A cysteine gives this site its character: a small, greasy, slightly polar residue on a helix, with a valine and a leucine from another helix beside it. Around that pocket lie a tyrosine, a histidine, a lysine and several acids. The target is a BMC domain from Eubacteriales, a member of the family whose proteins tile the shells of bacterial microcompartments.

Target sequence: MLTIRIILAPDSGTVNLLSRRTGPDGKVRLQEKRPGAIGLFEARLPDLYYYADCAVKASNVAAIEISGNCPQHVSTIALLGDVEAVRHSLGVIRQLEAEGGKDEI

The binder is a nanobody, a single antibody domain that reaches its target mainly through three loops, CDR1, CDR2 and CDR3. Residues are numbered sequentially along each chain, not by an antibody scheme.

Starting binder: QVQLVESGGGLVQAGGSLRLSCAASGNISRVNVMGWYRQTPGSQRELVATILLTKGKEAGNTNYVDSVKGRFTISGDNAKNTVYLQMSSLKPEDTAVYYCNLLNFRPRLMESYQYWGQGTQVTVSS

Predicted complex (target, then binder):
């Protein structure tokens, strides 16, 4: 159950909406440098944090959590970076999800 | 245990070319991100280029740091668990120790492991 979206050259209004949904560290990251892209993915919390870690290791992106009022233990991570880096990390996440049911051997 | 062996570094004049290789051996799973990082004394390692490699598939997405776009090309050979960095139009600023990196993913187990090579020196003289 993985929902992925990418926002290219995000409008300042869009960045402001996301800033209202993240904590102080996330707000600082959104203010430091306007990102070239924002990659969003939604998952249940265990998958969410595993994929966030994979994403930041795979390319030069920062990950921040976007808060909502979801009772189902589902949340969203925003990946911040340039277009190529965000696309790369989202590609890794898609591949990991596609392979999740396959034996590694 | 996974081992990474880099090769192909050396001394080259500005404008020249080098090709780095990194061969991974050991128990390597189906989904990997391999790549190259570089480091100068007193600085942190910086990402140069990465590539998504999945066994049984063509090499996937690549990512480059802006300073090398158009000059460096990363490629991979899944059959040999090997990644290459073709470096062209080299500048003195590219002088660094280049490290191979492997992110070895275990999607069914929700695990990932990171390995580093020993490093290979690239020196670009003016």
């Amino acid at each position: 159950m993985l929902t992925i979206r990418i926002i290219l050259a995000p409008d300042s209004g869009t960045v402001n909406l996301l800033s209202r949904r993240t904590g102080p560290d996330g707000k600082v990251r959104l203010q430091e440098k306007r990102p070239g892209a924002i990659g969003l993915f939604e998952a249940r919390l265990p998958d969410l944090y595993y994929y966030a870690d994979c994403a930041v290791k795979a390319s030069n992106v920062a990950a921040i959590e976007i808060s909502g009022n979801c009772p189902q233990h589902v949340s969203t991570i925003a990946l911040l970076g340039d277009v190529e880096a965000v696309r790369h990390s989202l590609g890794v996440i898609r591949q990991l999800e596609a392979e999740g049911g396959k034996d590694e051997i | 245990q996974v081992q990474l062996v880099e090769s192909g570094g050396g001394l080259v004049q500005a404008g020249g070319s080098l090709r780095l290789s990194c061969a991974a051996s050991g128990n390597i799973s189906r989904v990997n991100v391999m790549g190259w990082y570089r480091q100068t004394p007193g600085s942190q390692r910086e990402l140069v280029a990465t590539i998504l490699l999945t066994k049984g598939k063509e090499a996937g997405n690549t990512n480059y740091v802006d300073s090398v776009k158009g000059r460096f090309t990363i490629s991979g050979d899944n059959a040999k668990n090997t990644v290459y960095l073709q470096m062209s139009s080299l500048k003195p600023e590219d002088t660094a120790v280049y490290y191979c990196n492997l992110l070895n993913f275990r999607p069914r187990l929700m695990e990932s492991y990171q390995y580093w090579g020993q490093g290979t020196q690239v020196t670009v003289s003016s």

The pocket cysteine is the target's C54, and its neighbors are V92 and L96. In the starting model, the binder's F105, in CDR3, packs against all three. L52 in CDR2 and V33 in CDR1 lean on the target's V92, while the binder's L103 lies along the target's K57 and A58. At the rim, R30 in CDR1 forms a salt bridge with the target's E99. Framework residues join in too: N61 hydrogen-bonds to the target's H88, and K69 pairs with its E84.

All of this is calculation. The structures are modelled, and each "better" or "worse" reflects how a structure prediction model rates the interface, with no laboratory measurement behind it.

Each variant below starts from the template, the best design so far, and is compared with it.

## Variant 1: M110G

Predicted consequence of M110G, a swap in CDR3: strengthened binding. In the starting binder, M110 packs on the target's D47 and Y50; G110 keeps only a glancing touch on Y50. Elsewhere, the binder's S112 gains a hydrogen bond to the target's K57, while V33 lets go of V92 and T50 gives up a hydrogen bond to the backbone of A58. A plausible reason is that methionine's long, greasy side chain suits the acidic D47 poorly, so little of value is lost with it. M110G is carried forward, and the template now has G110.

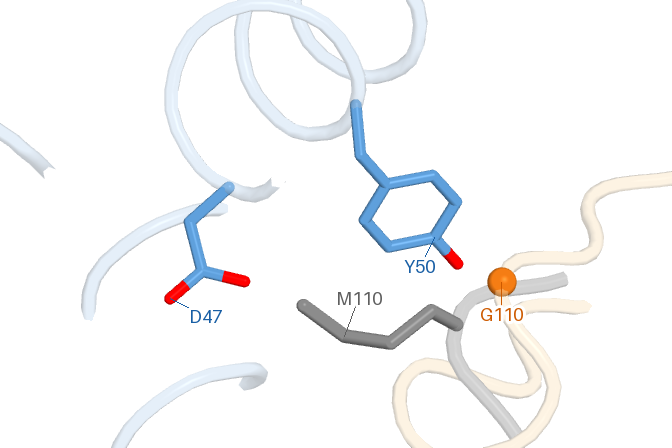
Close-up of M110G, with the old side chain in gray, the new residue in orange and the target's D47 and Y50 in blue. Only one of the repeated predictions is pictured each time, with dashes for its possible hydrogen bonds; the text counts only contacts that most of the models share.

## Variant 2: F105M

If F105M is made in CDR3, binding to the target is likely to be much poorer, according to the model. This is puzzling at first sight. F105 packs on the target's C54, V92 and L96, and M105 still packs on all three, even adding a hydrogen bond from its own backbone to Y50. Nearby, the binder's L103 loses A58 and E111 loses its backbone hydrogen bond to Y50. Those losses may matter, but the contacts do not really explain so large a drop. The template keeps F105.

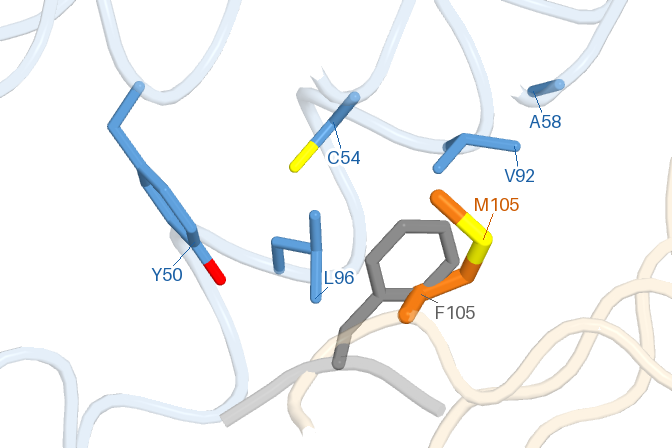
Close-up of F105M beside the target's Y50, C54, A58, V92 and L96.

## Variant 3: I28R + K57T + P107H + R108N

I28R + K57T + P107H + R108N, applied to the template, is predicted to yield a far looser binder of the target. Position 28, in CDR1, has no lasting contact before or after. In CDR2, the binder's K57 loses its salt bridge to the target's E99 on becoming threonine. In CDR3, P107 rests on the target's Y50, L96, G100 and D103; H107 keeps L96 and G100 and turns to Y51, packing on it and hydrogen-bonding to it. R108 packs on G101 and D103 and holds D103 through its backbone, whereas N108 only grazes that region. Losing arginine's positive charge beside an acid probably hurts, but with four swaps made together none can be singled out. The template is unchanged.

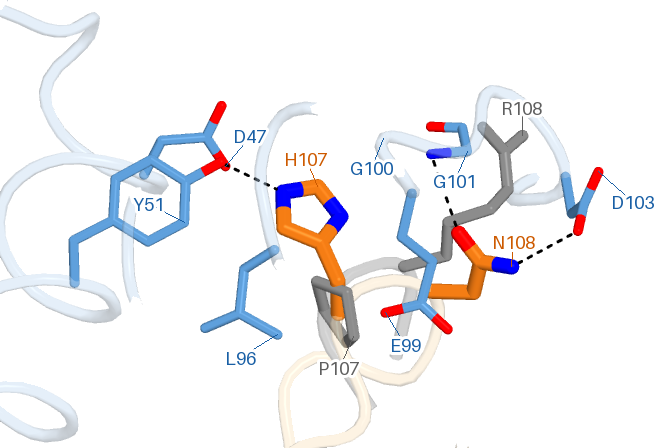
Close-up of P107H and R108N near the target's D47, Y51, L96, E99, G100, G101 and D103.

## Variant 4: F105T

Binding to the target under F105T, a CDR3 swap, is severely impaired in the model. F105 fills the space beside the target's C54, V92 and L96; T105 reaches only L96, though its backbone gains a hydrogen bond to Y50. The binder's V33 picks up A58 and V92, which evidently does not make up the difference. Threonine is smaller and more polar than phenylalanine, so it likely leaves the greasy pocket poorly filled. F105 stays in the template.

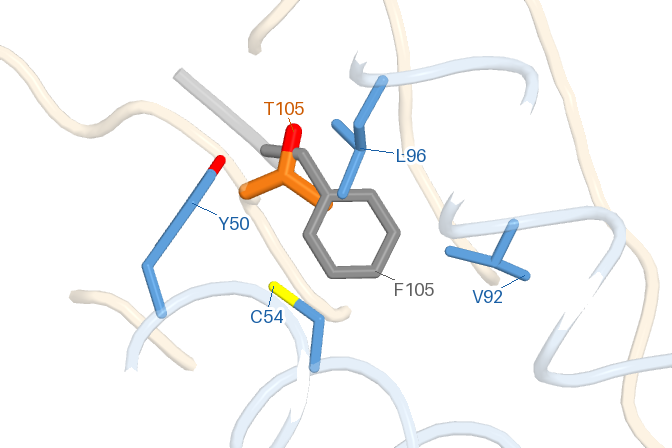
Close-up of F105T beside the target's Y50, C54, V92 and L96.

## Variant 5: R106G

Per the model, binding after R106G, relative to the template, moves downward. R106, in CDR3, packs on the target's D103, and G106 hardly meets it. The change spreads: the binder's L103 loses its packing on the target's K57, although Y113 gains some there. Glycine brings no side chain to the interface and makes a loop more flexible, which may be the cost here. The template keeps R106.

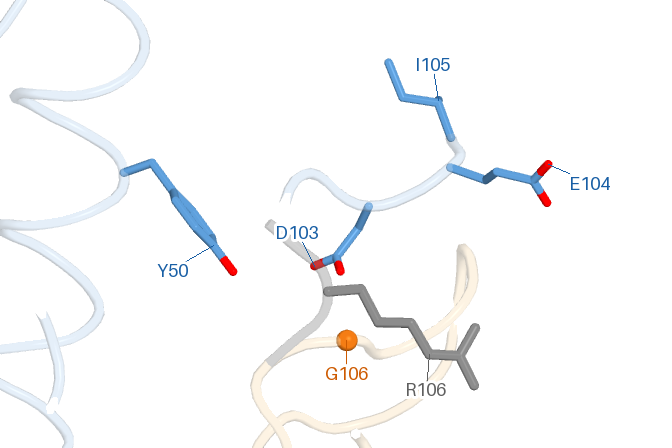
Close-up of R106G near the target's Y50, D103, E104 and I105.

## Variant 6: V33I

Predicted consequence of V33I, a swap in CDR1: much weakened binding. Here the local contacts point the other way. V33 lightly touches the target's H88 and V92, while I33 packs on both and on A58 as well. The one recorded loss is the binder's L103 coming away from A58. Isoleucine's extra bulk may crowd L103 out, but that is a guess, and the contacts alone do not account for a fall of this size. V33 stays.

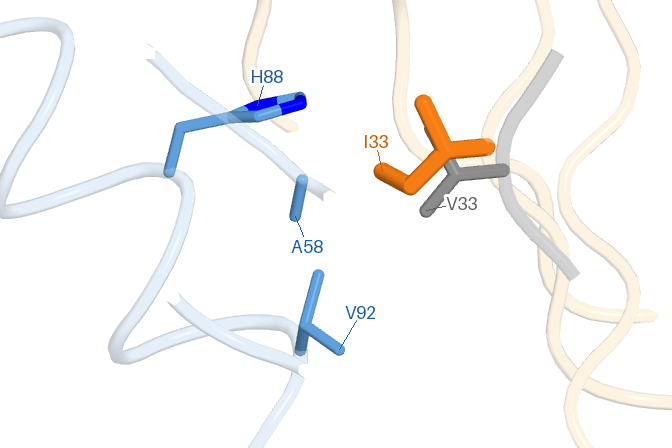
Close-up of V33I beside the target's A58, H88 and V92.

## Variant 7: F105P

If F105P is made in CDR3, binding to the target is likely to be far poorer, the model suggests. F105 sits against the target's C54, V92 and L96. With P105 the model cannot settle on a trustworthy placement of the binder, so there are no new contacts to interpret. Proline restricts the backbone and lacks phenylalanine's broad aromatic face, and either could upset the loop. F105 remains in the template.

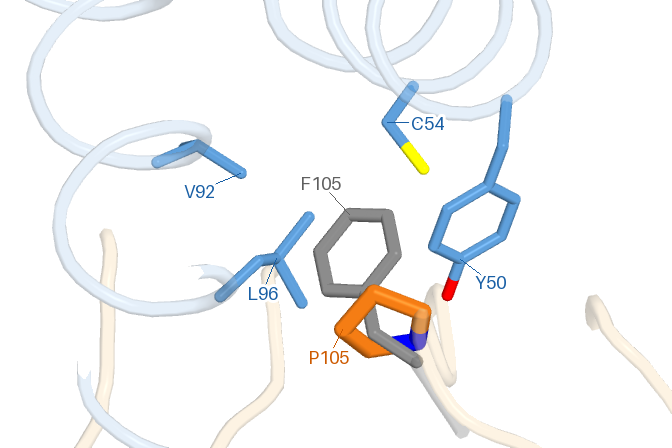
Close-up of F105P beside the target's Y50, C54, V92 and L96.

## Variant 8: I28A + F105T + R106L + R108N

I28A + F105T + R106L + R108N, applied to the template, yields a looser binder of the target, by prediction. Position 28 again makes no lasting contact. T105 keeps the target's L96 but gives up C54 and V92. L106 trades R106's packing on D103 for a faint touch on Y50. N108 stays on D103, now with its side chain hydrogen-bonded to the D103 backbone, but gives up G101. The binder's V33 gains A58 and V92, and L103 gains C54. Removing two positive charges near the acidic D103 is a likely cost, though the swaps cannot be separated. None is kept.

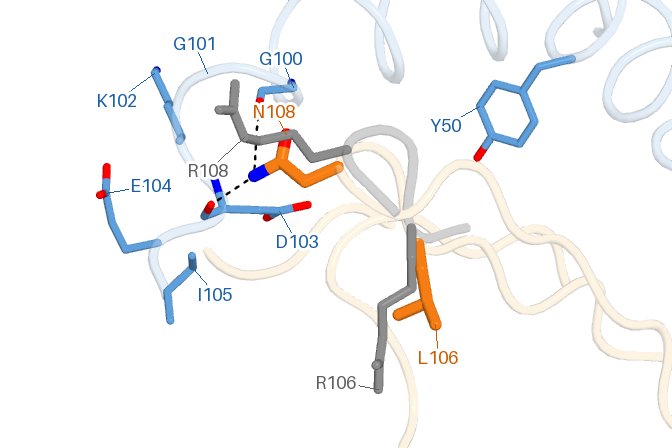
Close-up of R108N and R106L near the target's Y50, G100, G101, K102, D103, E104 and I105.

## Variant 9: L52E

Binding to the target under L52E, a CDR2 swap, is impaired in the model. Both L52 and E52 pack on the target's V92, and the binder's N61 even gains a backbone hydrogen bond to H88. What changes is the character of the contact: a charged acid now lies against a greasy valine, which is probably a poor match. L52 stays in the template.

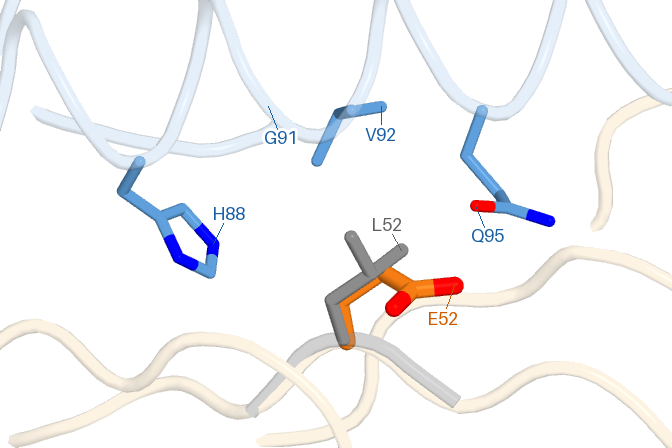
Close-up of L52E beside the target's H88, G91, V92 and Q95.

## Variant 10: I51Q + L109F + G110L + S112V

Per the model, binding after I51Q + L109F + G110L + S112V, relative to the template, moves downward. In CDR2, position 51 brushes the target's H88 either way. The rest are in CDR3. L109 loses its backbone hydrogen bond to D103 as phenylalanine, which finds no lasting contact. L110 packs on Y50, where G110 hardly touches it. S112 gives up its hydrogen bond to the target's K57, and V112 packs on C54 instead. Valine's side chain cannot hydrogen-bond to that lysine, a possible part of the cost, but the set does not show which swap matters most. The template stays as it is.

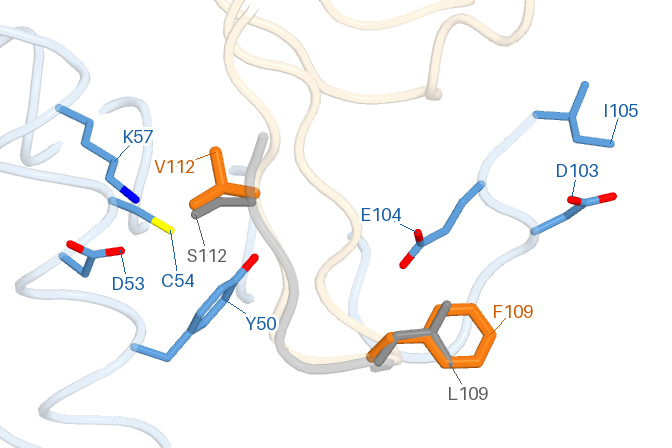
Close-up of S112V and L109F near the target's Y50, D53, C54, K57, D103, E104 and I105.

## Variant 11: I28L + P107V + R108L + S112R

Predicted consequence of I28L + P107V + R108L + S112R: much weakened binding. Position 28 is still without a lasting contact. In CDR3, P107 leaves the target's Y50, L96, G100 and D103, and V107 only skims I105. R108 leaves G101 and D103, and L108 just reaches E104. S112's hydrogen bond to the target's K57 disappears, and R112 finds no steady partner. The binder's T54 and L103 also lose packing, on Q95 and A58. An arginine facing the target's lysine sets like charges against each other, which may contribute, but the swaps were made together. None is carried forward.

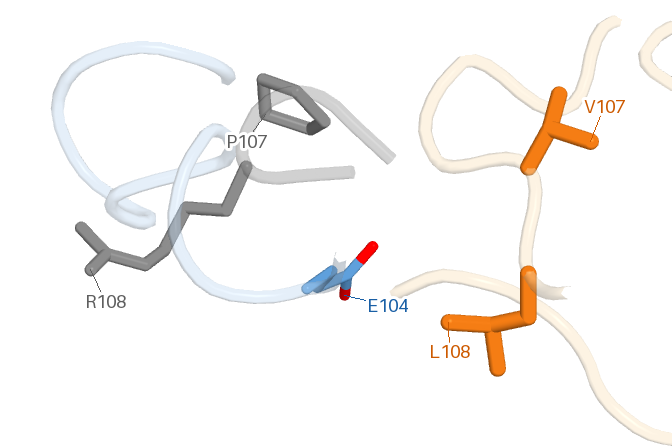
Close-up of R108L and P107V near the target's E104, with the old binder laid onto the new pose.

## Variant 12: R30Y + T50D + L52T + G110F

If R30Y + T50D + L52T + G110F is made, binding to the target is likely to be far poorer, on the model's reading. In the template, R30 packs on the target's K102, T50 hydrogen-bonds to H88, L52 packs on V92 and G110 lightly touches Y50. With the swaps, the model gives no reliable position for the binder, so their new contacts are unknown. Threonine is smaller and more polar than leucine, and so probably a weaker partner for V92, but the blame cannot be divided. The template is unchanged.

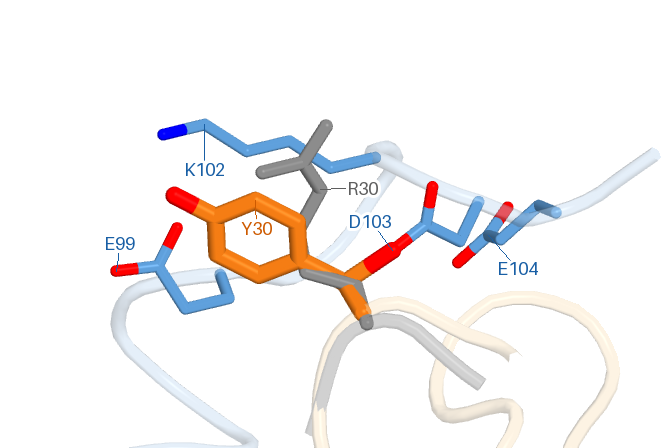
Close-up of R30Y near the target's E99, K102, D103 and E104.

## Variant 13: R30L + L52H + T54S + S112N

R30L + L52H + T54S + S112N, applied to the template, is predicted to yield a far looser binder of the target. The template's R30 packs on the target's K102, and L52 packs on V92. T54 packs on Q95 and E99 and hydrogen-bonds to Q95, while S112 hydrogen-bonds to the target's K57. Once more the modelled placement is too uncertain to say what replaces these contacts. Histidine is more polar than leucine and likely suits V92 less well, though that is only one of four changes. All four are dropped.

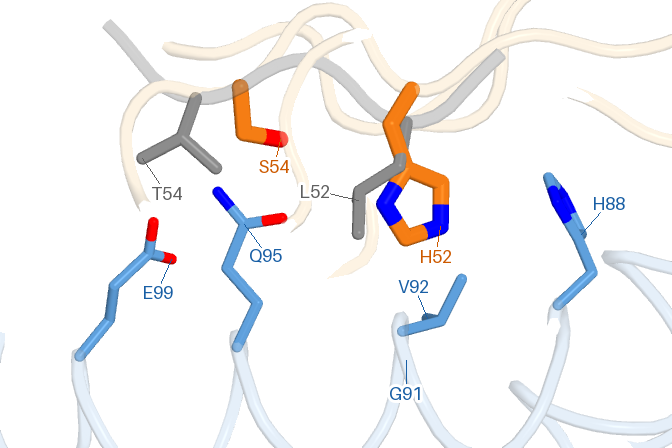
Close-up of L52H and T54S beside the target's H88, G91, V92, Q95 and E99.

## Variant 14: L103F

Binding to the target under L103F, a CDR3 swap, is impaired in the model. L103 packs on the target's K57 and A58; F103 keeps the lysine but loses the alanine. Farther away, the binder's K57 loses its salt bridge to the target's E99, while K69 gains one to D82. Phenylalanine's larger, stiffer ring probably fits less well beside the small A58. L103 stays in the template.

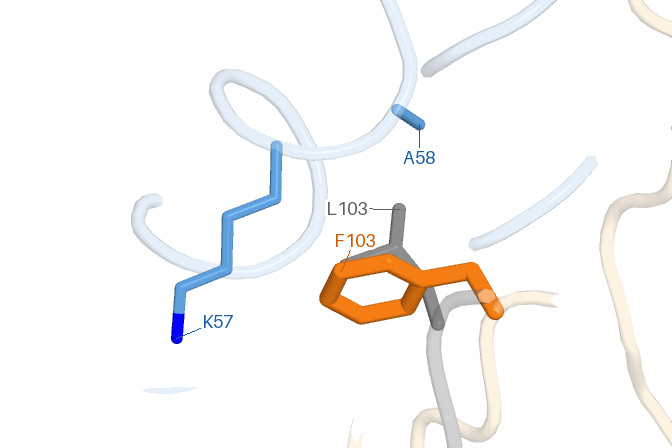
Close-up of L103F beside the target's K57 and A58.

## Variant 15: R108D

Per the model, binding after R108D, relative to the template, moves downward. R108, in CDR3, packs on the target's G101 and D103 and holds D103 with a backbone hydrogen bond. D108 loses all of this and only grazes E104. The swap puts a negative charge next to the target's own acids, so repulsion is a natural explanation. The template keeps R108.

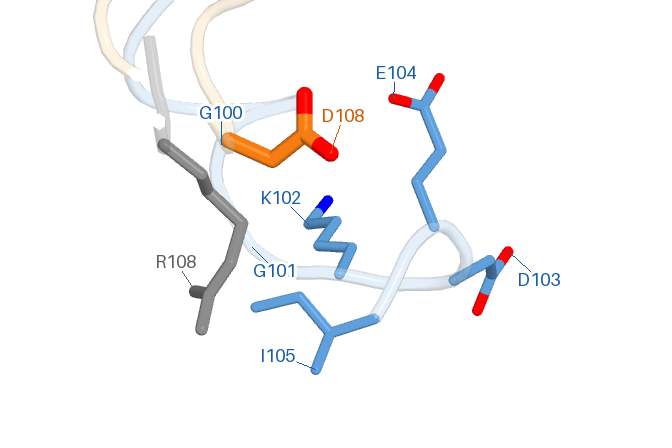
Close-up of R108D near the target's G100, G101, K102, D103, E104 and I105.

## Variant 16: T54V + F105L + R106N + E111R

Predicted consequence of T54V + F105L + R106N + E111R: strengthened binding. In CDR2, V54 still packs on the target's Q95 but gives up T54's hydrogen bond to it and the packing on E99. In CDR3, L105 keeps C54 and L96 while losing V92. N106 exchanges R106's packing on D103 for a backbone hydrogen bond to Y50, and R111 keeps the backbone hydrogen bond to Y50 that E111 made. The binder's V33 gains V92 and Q114 gains the target's K57, but the binder's K57 loses its salt bridge to E99. Leucine keeps position 105 greasy, which likely helps the set hold together, yet no single swap can claim the gain. All four are carried forward, and the template now has V54, L105, N106, G110 and R111.

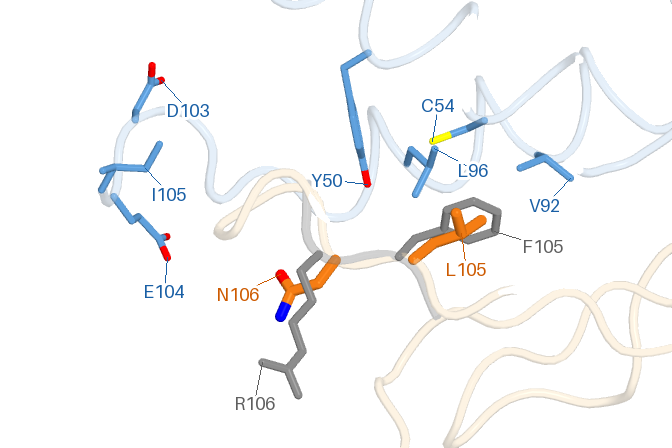
Close-up of F105L and R106N near the target's Y50, C54, V92, L96, D103, E104 and I105.

## Variant 17: V33Q + T50H + L52N + Q114E

If V33Q + T50H + L52N + Q114E is made, binding to the target is likely to be far poorer, as the model sees it. In the template, V33 packs on the target's A58 and V92, L52 also packs on V92, T50 hydrogen-bonds to H88, and Q114 packs on the target's K57. The variant has no dependable modelled pose, so what becomes of these contacts is unknown. Two greasy residues near V92 turn polar together, a likely cost, although the other swaps may share in it. The template is unchanged.

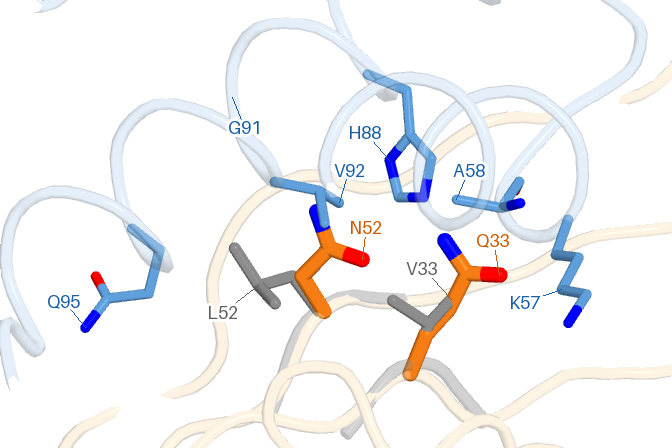
Close-up of L52N and V33Q near the target's K57, A58, H88, G91, V92 and Q95, with the variant laid onto the earlier design's pose.

## Variant 18: R30E

R30E, a CDR1 swap applied to the template, yields a looser binder of the target, by prediction. R30 packs on the target's E99 and forms a salt bridge with it; E30 scarcely touches it. The binder's P107 gains packing on G100, which does not offset the loss. Two acids now face each other where opposite charges had met, the likely reason for the decline. R30 stays.

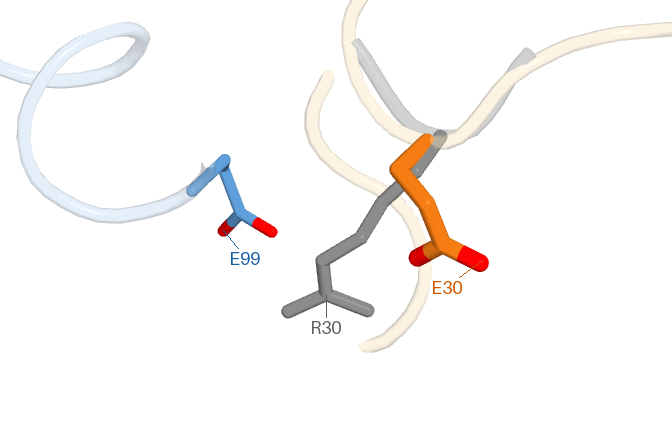
Close-up of R30E beside the target's E99.

## Variant 19: N106H

Binding to the target under N106H, a CDR3 swap, is severely impaired in the model. N106 holds the target's Y50 with a backbone hydrogen bond, and H106 merely brushes it. Other contacts slip as well: the binder's R30 no longer packs on E99, V33 leaves V92 and Q114 leaves the target's K57, while L109 gains E104. Together these losses fit a poorer interface, but they do not show why histidine would cause them. The template keeps N106.

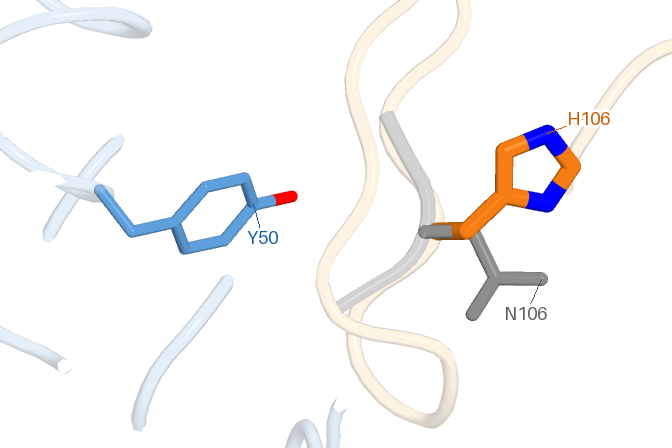
Close-up of N106H beside the target's Y50.

## The final design

The best design overall is the template left by T54V + F105L + R106N + E111R, which also carries the earlier M110G. It is predicted to bind far better than the starting binder, with moderate confidence in its modelled interface.

Final binder: QVQLVESGGGLVQAGGSLRLSCAASGNISRVNVMGWYRQTPGSQRELVATILLVKGKEAGNTNYVDSVKGRFTISGDNAKNTVYLQMSSLKPEDTAVYYCNLLNLNPRLGRSYQYWGQGTQVTVSS

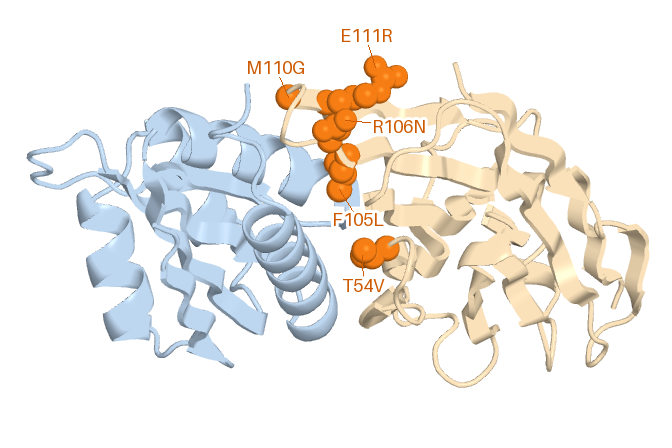
The whole final complex, with the target in pale blue, the binder in pale orange, and the side chains that differ from the start shown as orange spheres.

## What this target wants from a binder

The predictions favor a greasy center. Position 105 faces the pocket of C54 and L96, and does well with phenylalanine or, within a winning set, leucine. Threonine and proline do poorly there, and methionine's failure shows that greasiness alone is not enough. Position 52 wants leucine against V92: glutamate alone lowers the prediction, and other polar residues appear only in losing sets. Valine at 33 and leucine at 103 are best left alone, since even the modest changes to isoleucine and phenylalanine are predicted to cost binding.

Around the rim, the predictions favor positive charge facing the target's acids. Arginine at 30 meets E99, and arginine at 108 lies near D103 and E104. Reversing either charge is predicted to hurt.

In the rest of CDR3, glycine at 110 beats methionine, and larger greasy residues there occur only in losing sets. Position 106 tolerates arginine or, within the winning set, asparagine, but not glycine or histidine. Serine at 112 can hydrogen-bond to the target's K57, and every set that replaces it is predicted to do worse, though none tests it alone. The parts played by valine at 54 and arginine at 111 are also unresolved, because they arrived together with other swaps.

The things to avoid, then, are polar or acidic residues against V92, negative charge beside the target's acids, and the assumption that more contacts mean a better binder: V33I gains packing and is still predicted to be far worse.